Engineer: How does a small helical protein grip a surface that mixes glycine-rich loops, small hydrophobic patches and charged side chains? That is the problem this site on HutD, a protein from Alphaproteobacteria, poses for a 73-residue minibinder.

The target sequence is: MITRLDPATYRRTPWKNGGGITTDIAEHDDLWRFGRTPIVAGGPFSDYAGFDRLQVLVAGRGLVLETPEGEIDVRTPFQPVRFAGETRIVSRLEAGPVEVVNLIGRRTAVTLDLVVLFGGQQQWLDAGTHIVYCPLEAATVETGKDCHQLATDHGLRIAAGHSTMLTCRDGRVIVASIV

The starting binder is: GPLFLLGITTEEELRELFQEIKDVAREYYASQPDTPENRRELERRLRLANDWFELLRDYMRGGGTLAEWFARQ

Predicted complex (target, then binder):
Amino acid sequence: MITRLDPATYRRTPWKNGGGITTDIAEHDDLWRFGRTPIVAGGPFSDYAGFDRLQVLVAGRGLVLETPEGEIDVRTPFQPVRFAGETRIVSRLEAGPVEVVNLIGRRTAVTLDLVVLFGGQQQWLDAGTHIVYCPLEAATVETGKDCHQLATDHGLRIAAGHSTMLTCRDGRVIVASIV
Amino acid sequence: GPLFLLGITTEEELRELFQEIKDVAREYYASQPDTPENRRELERRLRLANDWFELLRDYMRGGGTLAEWFARQ
């Protein structure tokens, strides 16, 4: 079953620490969230103990996540990073505002993956929930026999009962998998 | 709908985003102890938001788009 994701339906959620605002594109109860967040000033991330996180830079020169165990480099656009939600993080902006996409999920309930597909690339989607999100230029994706054109900030929510192939025909998409 | 940085095409949309960012910061620090450290951090966040708003607004007034600005950085 495929549902289209439309910006008119997205929900905004301020961070508990006052450091930012997340636009929730898709979510399921308290189990997982997929959203985008503009960041204009470096600072601490919210504590998400018990959750895993993936993050990808979609706009700006990037940021570095400073942790007690070292730095996590988020300066390469469209290259996801992964970290535990309880990691103590203070972000530092490289040069100016950025926007990131986050996938956050309860570690005991779901397994997460986040990839970026450019035109001509394919991804095998296992049974589960998948979010296909168009973060920049318009994109064309194909799954099964269906072809979907996605405007900027639009997407698909796919409830897959069995494995299927996703093809990015044009543009780029972020693909979040929650199994 | 919800605003995101690359989707902003008007000065009014840009102002709305940065105002919302500042309002969230003010609300948070209003709920925190009134210490010199917290006052300095709030002031830093408000100043950065204002500085970035003005820079991007001036770029747009010169005829540029935010997508072009970010692509050139």
């Amino acid at each position: 079953m495929i549902t289209r994701l439309d910006p008119a339906t997205y929900r905004r959620t301020p961070w508990k620490n006052g450091g930012g605002i997340t636009t929730d594109i898709a979510e399921h109860d308290d189990l997982w969230r997929f959203g985008r967040t503009p960041i204009v000033a470096g600072g601490p991330f919210s504590d998400y103990a018990g959750f895993d996180r993936l993050q990808v830079l979609v706009a700006g020169r990037g940021l570095v996540l400073e942790t007690p165990e070292g730095e996590i480099d988020v300066r390469t656009p469209f290259q996801p990073v992964r970290f535990a939600g309880e990691t103590r993080i203070v972000s530092r902006l490289e040069a100016g505002p950025v926007e990131v996409v986050n996938l956050i999920g309860r570690r005991t309930a779901v397994t997460l993956d986040l990839v970026v597909l450019f035109g001509g690339q394919q991804q095998w989607l296992d049974a589960g929930t998948h979010i296909v999100y168009c973060p920049l230029e318009a994109a064309t994706v194909e799954t099964g026999k269906d072809c979907h054109q996605l405007a900027t900030d639009h997407g698909l929510r796919i409830a897959a009962g069995h494995s299927t192939m996703l093809t990015c025909r044009d543009g780029r998409v972020i693909v979040a998998s929650i199994v | 709908g919800p605003l995101f940085l690359l989707g902003i095409t008007t000065e009014e949309e840009l102002r709305e985003l940065f105002q919302e960012i500042k309002d969230v910061a003010r609300e948070y620090y209003a709920s925190q102890p009134d210490t010199p450290e917290n006052r300095r951090e709030l002031e830093r966040r408000l100043r950065l938001a204002n500085d970035w708003f003005e820079l991007l607004r001036d770029y747009m007034r010169g005829g540029g788009t935010l997508a072009e600005w970010f692509a050139r950085q």

Analyst: The binder meets it with an N-terminal loop and three helices. Every structure and binding change here is a computational prediction, not an observation. Each trial makes one or more swaps in the binder and is compared with the baseline, the best design so far.

Engineer: The first trial puts tyrosine in place of Pro2, in the opening loop, and tryptophan in place of Val24, in helix 1. What happens?

Analyst: The pair is expected to reduce affinity. Pro2 rests against the target's Tyr10 and Thr23, and Val24 against its Pro14, Gly18 and Ile21. The variant has no reliable placement. Larger rings may crowd these spots, but neither swap can be blamed alone.

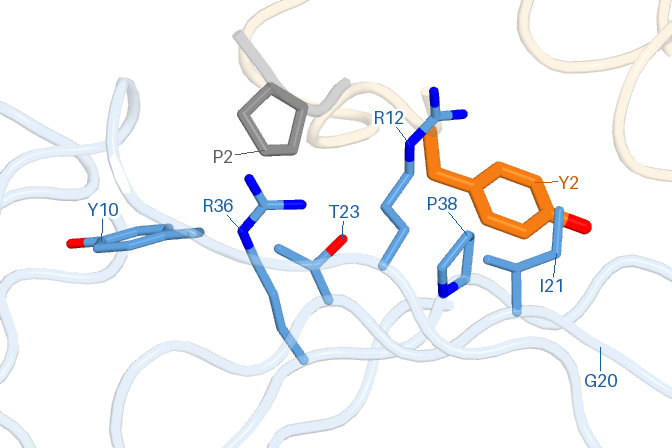
Tyrosine in place of Pro2, overlaid on the earlier pose near target Tyr10 and Thr23, with the old side chain gray, the new one orange and target residues blue. In every panel, a dashed line is a polar contact in that particular model; the text follows the consensus of the predictions, so the two can differ.

Engineer: What about arginine in place of Ala67, in helix 3?

Analyst: The modelled interaction gets stronger, and this becomes the baseline. Alanine makes no lasting contact, whereas arginine lies against target Leu136 and hydrogen-bonds to its backbone and to target Thr152. Its reach and hydrogen-bond donors probably outweigh the loss of a backbone hydrogen bond between binder Gln73 and target Arg61.

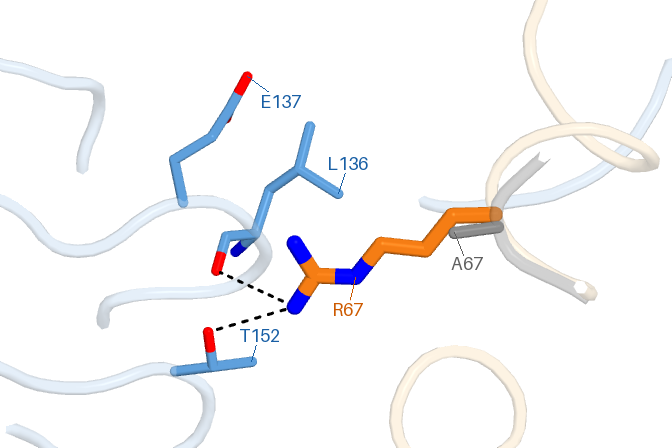
Arginine in place of Ala67, with target Leu136, Glu137 and Thr152.

Engineer: And aspartate in place of Arg45, in helix 2, with asparagine in place of Ala71, in helix 3?

Analyst: Predicted affinity falls sharply. Arg45 hydrogen-bonds to the backbone of target Asn17 and Gly18, while Ala71 has no steady partner. Aspartate cannot donate those bonds, a plausible cause, although the variant's position is uncertain and two things change together.

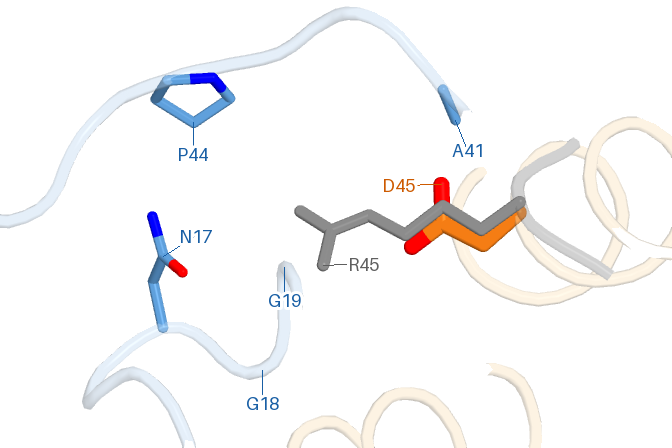
Aspartate in place of Arg45, overlaid on the earlier pose near target Asn17, Gly18 and Gly19.

Engineer: What does asparagine in place of Arg45 do alone?

Analyst: It is expected to reduce affinity, and no dependable bound arrangement emerges. Asparagine can donate hydrogen bonds, but it is shorter and neutral, so engaging the backbone of that target loop may take arginine's length or charge.

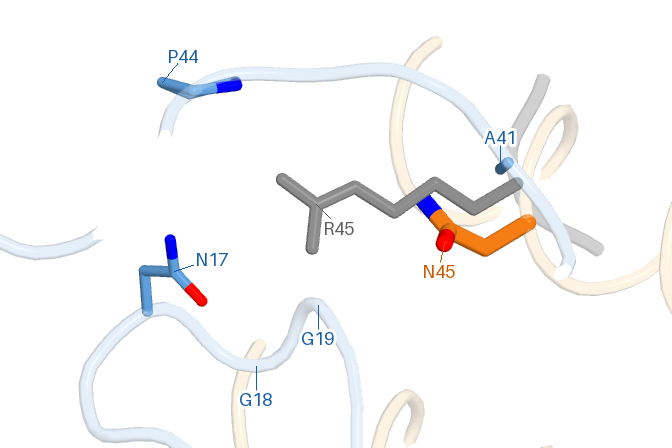
Asparagine in place of Arg45, with target Asn17, Gly18 and Gly19.

Engineer: Back in helix 1, how does leucine in place of Tyr28 fare?

Analyst: The modelled interaction gets much weaker. Tyr28 lies against target Lys16, Asn17 and Gly18, and with leucine the binder cannot be placed with confidence. A broad, flat ring probably covers this loop in a way that a shorter, branched side chain cannot.

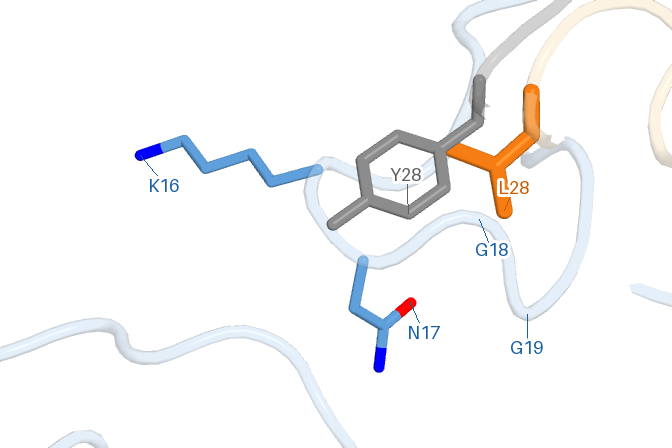
Leucine in place of Tyr28, with target Lys16, Asn17 and Gly18.

Engineer: Suppose the opening loop has leucine in place of Phe4, and helix 1 has tyrosine in place of Ala25?

Analyst: Predicted affinity is about the same, so the baseline stays. Phe4 touches target Arg36, Glu99, Pro135, Thr152 and Asp153, of which leucine keeps only Arg36. Ala25 grazes target Gly18, while tyrosine reaches target Gly19 and Val40. Binder Val24 and Tyr28 also lose some contact. Gains and losses may cancel, or each may matter little.

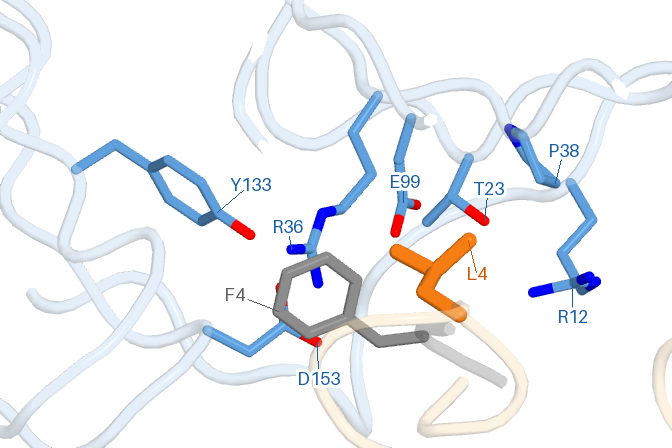
Leucine in place of Phe4, with target Arg36, Glu99 and Asp153.

Engineer: What comes of glutamate in place of Leu48, in helix 2?

Analyst: It is expected to enhance affinity greatly, and Glu48 joins Arg67 in the baseline. Glutamate keeps leucine's contact with target Ala41 and adds a hydrogen bond to the backbone of target Gly42. A carboxylate can accept a bond from a backbone amide, which likely suits this loop better than hydrocarbon alone. Binder Leu5 also trades packing against target Glu99 for target Pro38, Pro97 and Val98, so the benefit may not be wholly local.

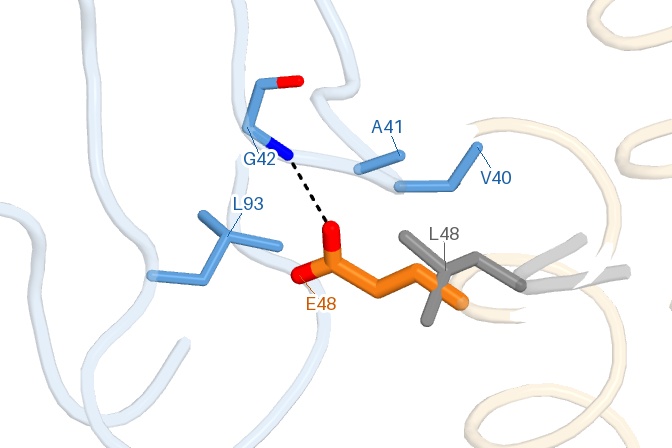
Glutamate in place of Leu48, with target Val40, Ala41 and Gly42.

Engineer: And methionine in place of Phe18, in helix 1?

Analyst: That weakens the modelled interaction. Phenylalanine spans target Val40 and Pro97, but methionine touches only Val40. The bond from binder Glu48 to target Gly42 also disappears, as does contact between binder Leu56 and target Pro97. Despite some gains in the opening loop, this suggests that the rigid ring helps seat its neighbours.

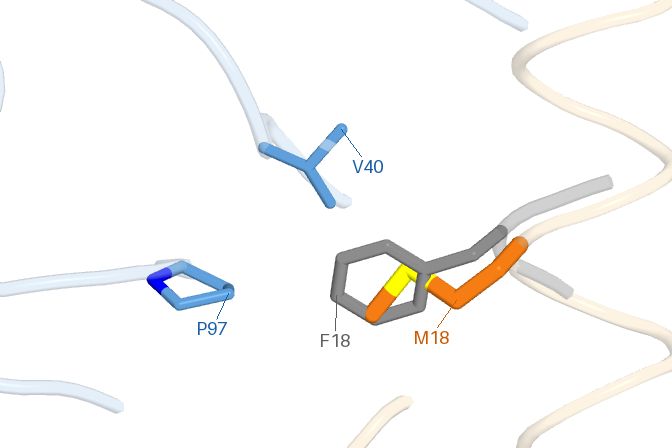
Methionine in place of Phe18, with target Val40 and Pro97.

Engineer: In helix 3, what follows from aspartate in place of Trp69?

Analyst: A large drop in expected affinity. Trp69 leans on target Arg61 and makes a backbone hydrogen bond to it. Aspartate might seem a natural partner for arginine, yet the variant has no trustworthy pose. Opposite charge apparently cannot replace the large ring's packing surface.

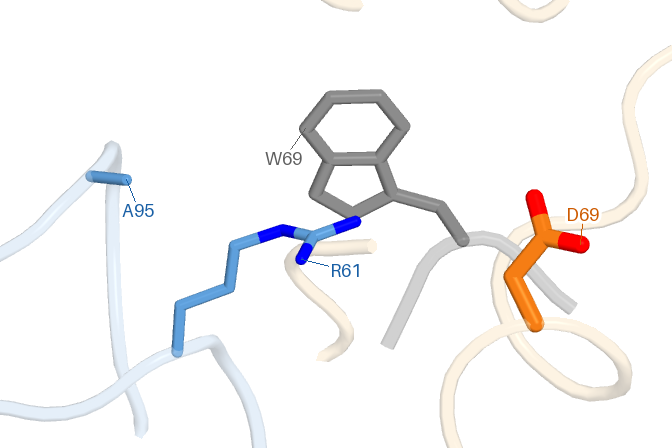
Aspartate in place of Trp69, with target Arg61 and Ala95.

Engineer: How about threonine in place of Arg45 together with phenylalanine in place of Glu48?

Analyst: The modelled interaction becomes far weaker, leaving the binder's placement unresolved. In the baseline, Arg45 bonds to the target backbone at Gly18, and Glu48 at Gly42. Threonine is probably too short for the first bond, and phenylalanine's ring cannot form the second, but their shares of the loss are unknown.

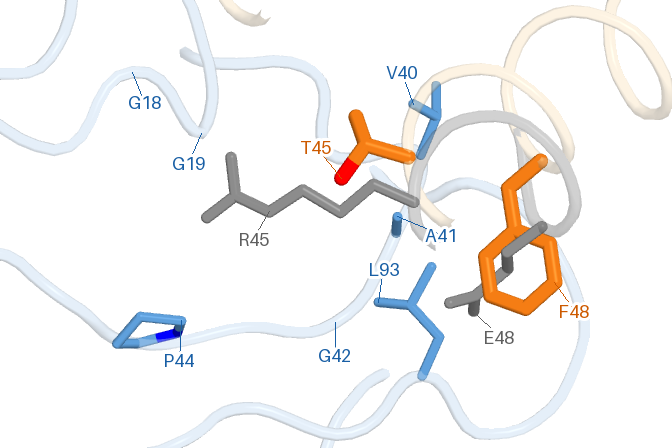
Phenylalanine in place of Glu48 and threonine in place of Arg45, with target Gly18, Ala41 and Gly42.

Engineer: What happens with proline in place of Arg67?

Analyst: Expected affinity is essentially unchanged, and arginine stays. In this baseline Arg67 only brushes target Leu136, Glu137 and Thr152, so there may be little left to lose. Proline makes no steady contact, and the binder adopts a different pose, which makes the tie hard to interpret.

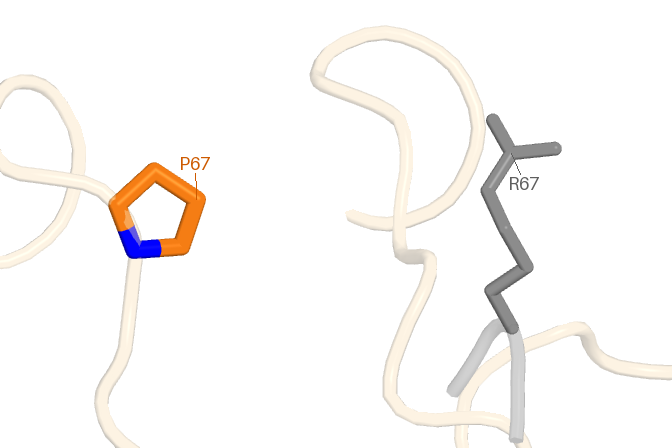
Proline in place of Arg67, with the old binder laid onto the new pose and no target residue close enough to draw.

Engineer: And arginine in place of Trp52, in helix 2?

Analyst: This swap is expected to reduce affinity substantially. Tryptophan covers target Ala95, Gly96 and Pro97. Arginine keeps the latter two, while binder Ile21 loses touch with target Pro38. Those changes seem small for such a drop; a positive charge may be poorly accommodated against this largely nonpolar patch.

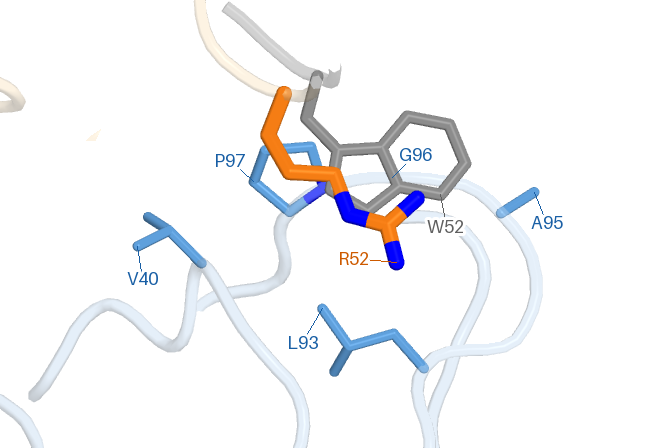
Arginine in place of Trp52, with target Ala95, Gly96 and Pro97.

Engineer: In the same helix, what about glycine in place of Ala49?

Analyst: Modelled binding gets much weaker. Alanine only skims target Val40 and Ala41, and glycine has no stable contact, so local packing explains little. Farther away, binder Leu5 loses target Pro97 and Val98, and binder Trp69 loses its bond to target Arg61. Glycine's flexibility may loosen the helix and disturb the wider fit.

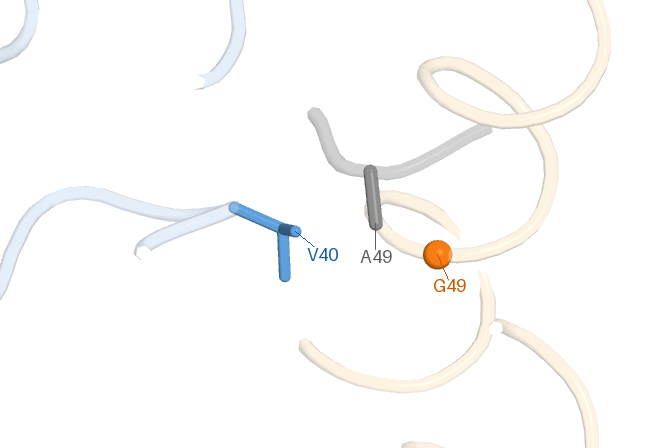
Glycine in place of Ala49, with target Val40.

Engineer: Take serine in place of Leu3, in the opening loop, with asparagine in place of Trp52. What is the result?

Analyst: Together they are expected to enhance affinity, and both enter the baseline. Serine keeps leucine's contact with target Arg12 and exchanges a backbone hydrogen bond to target Arg36 for a hydrogen bond to target Thr23. Asparagine gives up target Ala95, retains Gly96 and Pro97, and bonds to the backbone of target Val40. A compact, neutral amide may fit where arginine does not, though neither swap can take the credit alone.

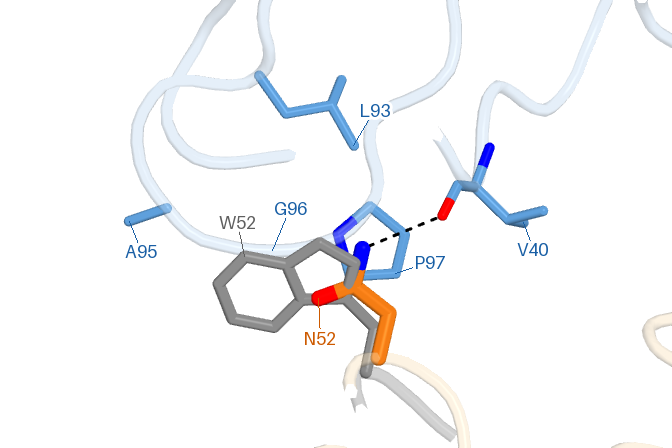
Asparagine in place of Trp52, with target Val40, Gly96 and Pro97.

Engineer: Near the C terminus, what does glutamine in place of Arg72 do?

Analyst: The modelled interaction holds about level, so the swap is not kept. Arginine makes only glancing contact with target Arg61, whereas glutamine hydrogen-bonds to it. That bond may merely replace bonds to water, bringing little net benefit.

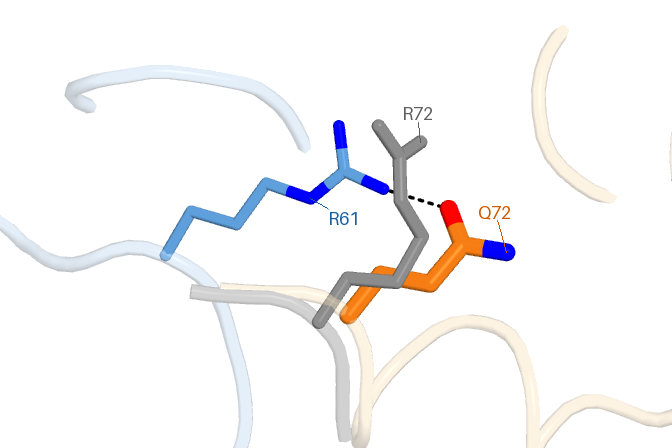
Glutamine in place of Arg72, with target Arg61.

Engineer: And serine in place of Phe4?

Analyst: Predicted affinity hardly moves, and Phe4 remains. The ring touches target Arg36, Thr152 and Asp153, while serine keeps only Arg36. Binder Ser3 shifts its hydrogen bonding from target Thr23 to Arg36, so the loop may compensate by rearranging.

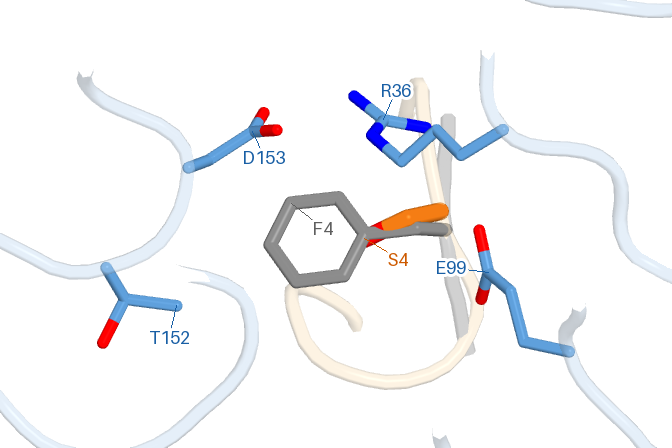
Serine in place of Phe4, with target Arg36, Thr152 and Asp153.

Engineer: One residue along, how does methionine in place of Leu5 compare?

Analyst: No appreciable change in affinity is expected, and leucine stays. Methionine preserves the contacts with target Pro38 and Glu99, including the backbone hydrogen bond to Glu99, and adds target Pro97. Binder Ser3 loses its contacts with target Arg12 and Thr23, perhaps offsetting that gain.

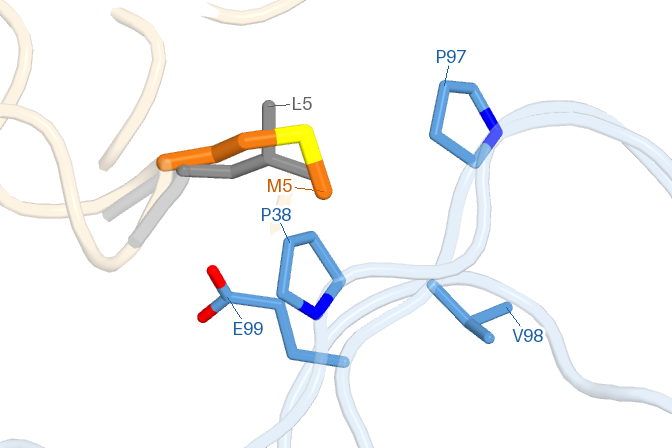
Methionine in place of Leu5, with target Pro38, Pro97 and Glu99.

Engineer: Which design comes out best overall?

Analyst: The one with serine in place of Leu3, glutamate in place of Leu48, asparagine in place of Trp52 and arginine in place of Ala67. Its modelled interaction is far stronger than the starting binder's, and its interface is predicted with confidence.

Its sequence is: GPSFLLGITTEEELRELFQEIKDVAREYYASQPDTPENRRELERRLREANDNFELLRDYMRGGGTLREWFARQ

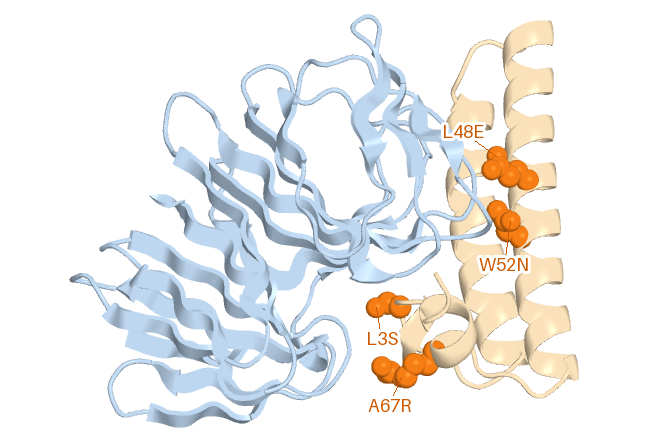
The whole final complex, with the target pale blue, the binder pale orange and the side chains that differ from the start as orange spheres.

Engineer: So what does this target want from a binder?

Analyst: The predictions favor polar side chains on helix 2 that reach the backbone of the target's loops. That means a long donor, Arg45, beside target Gly18 and Gly19, and an acceptor, Glu48, at target Gly42. Neutral Asn52, bonding to target Val40, is favored in combination with Ser3.

Around these bonds, they favor aromatic packing: Phe18 on target Val40, Tyr28 along target Lys16 to Gly18, and Trp69 against target Arg61. Leucine or methionine serves at binder position 5. Positions 4 and 72 look more forgiving, as does 67, where arginine helps at first but has no steady contact in the final complex.

They argue against shortening Arg45, giving up those three rings, putting arginine at position 52 or placing glycine in the helix at 49. Enlarging positions 2 and 24 together is also disfavored. An added contact is best judged with the rest of the interface, since it does not always raise predicted affinity.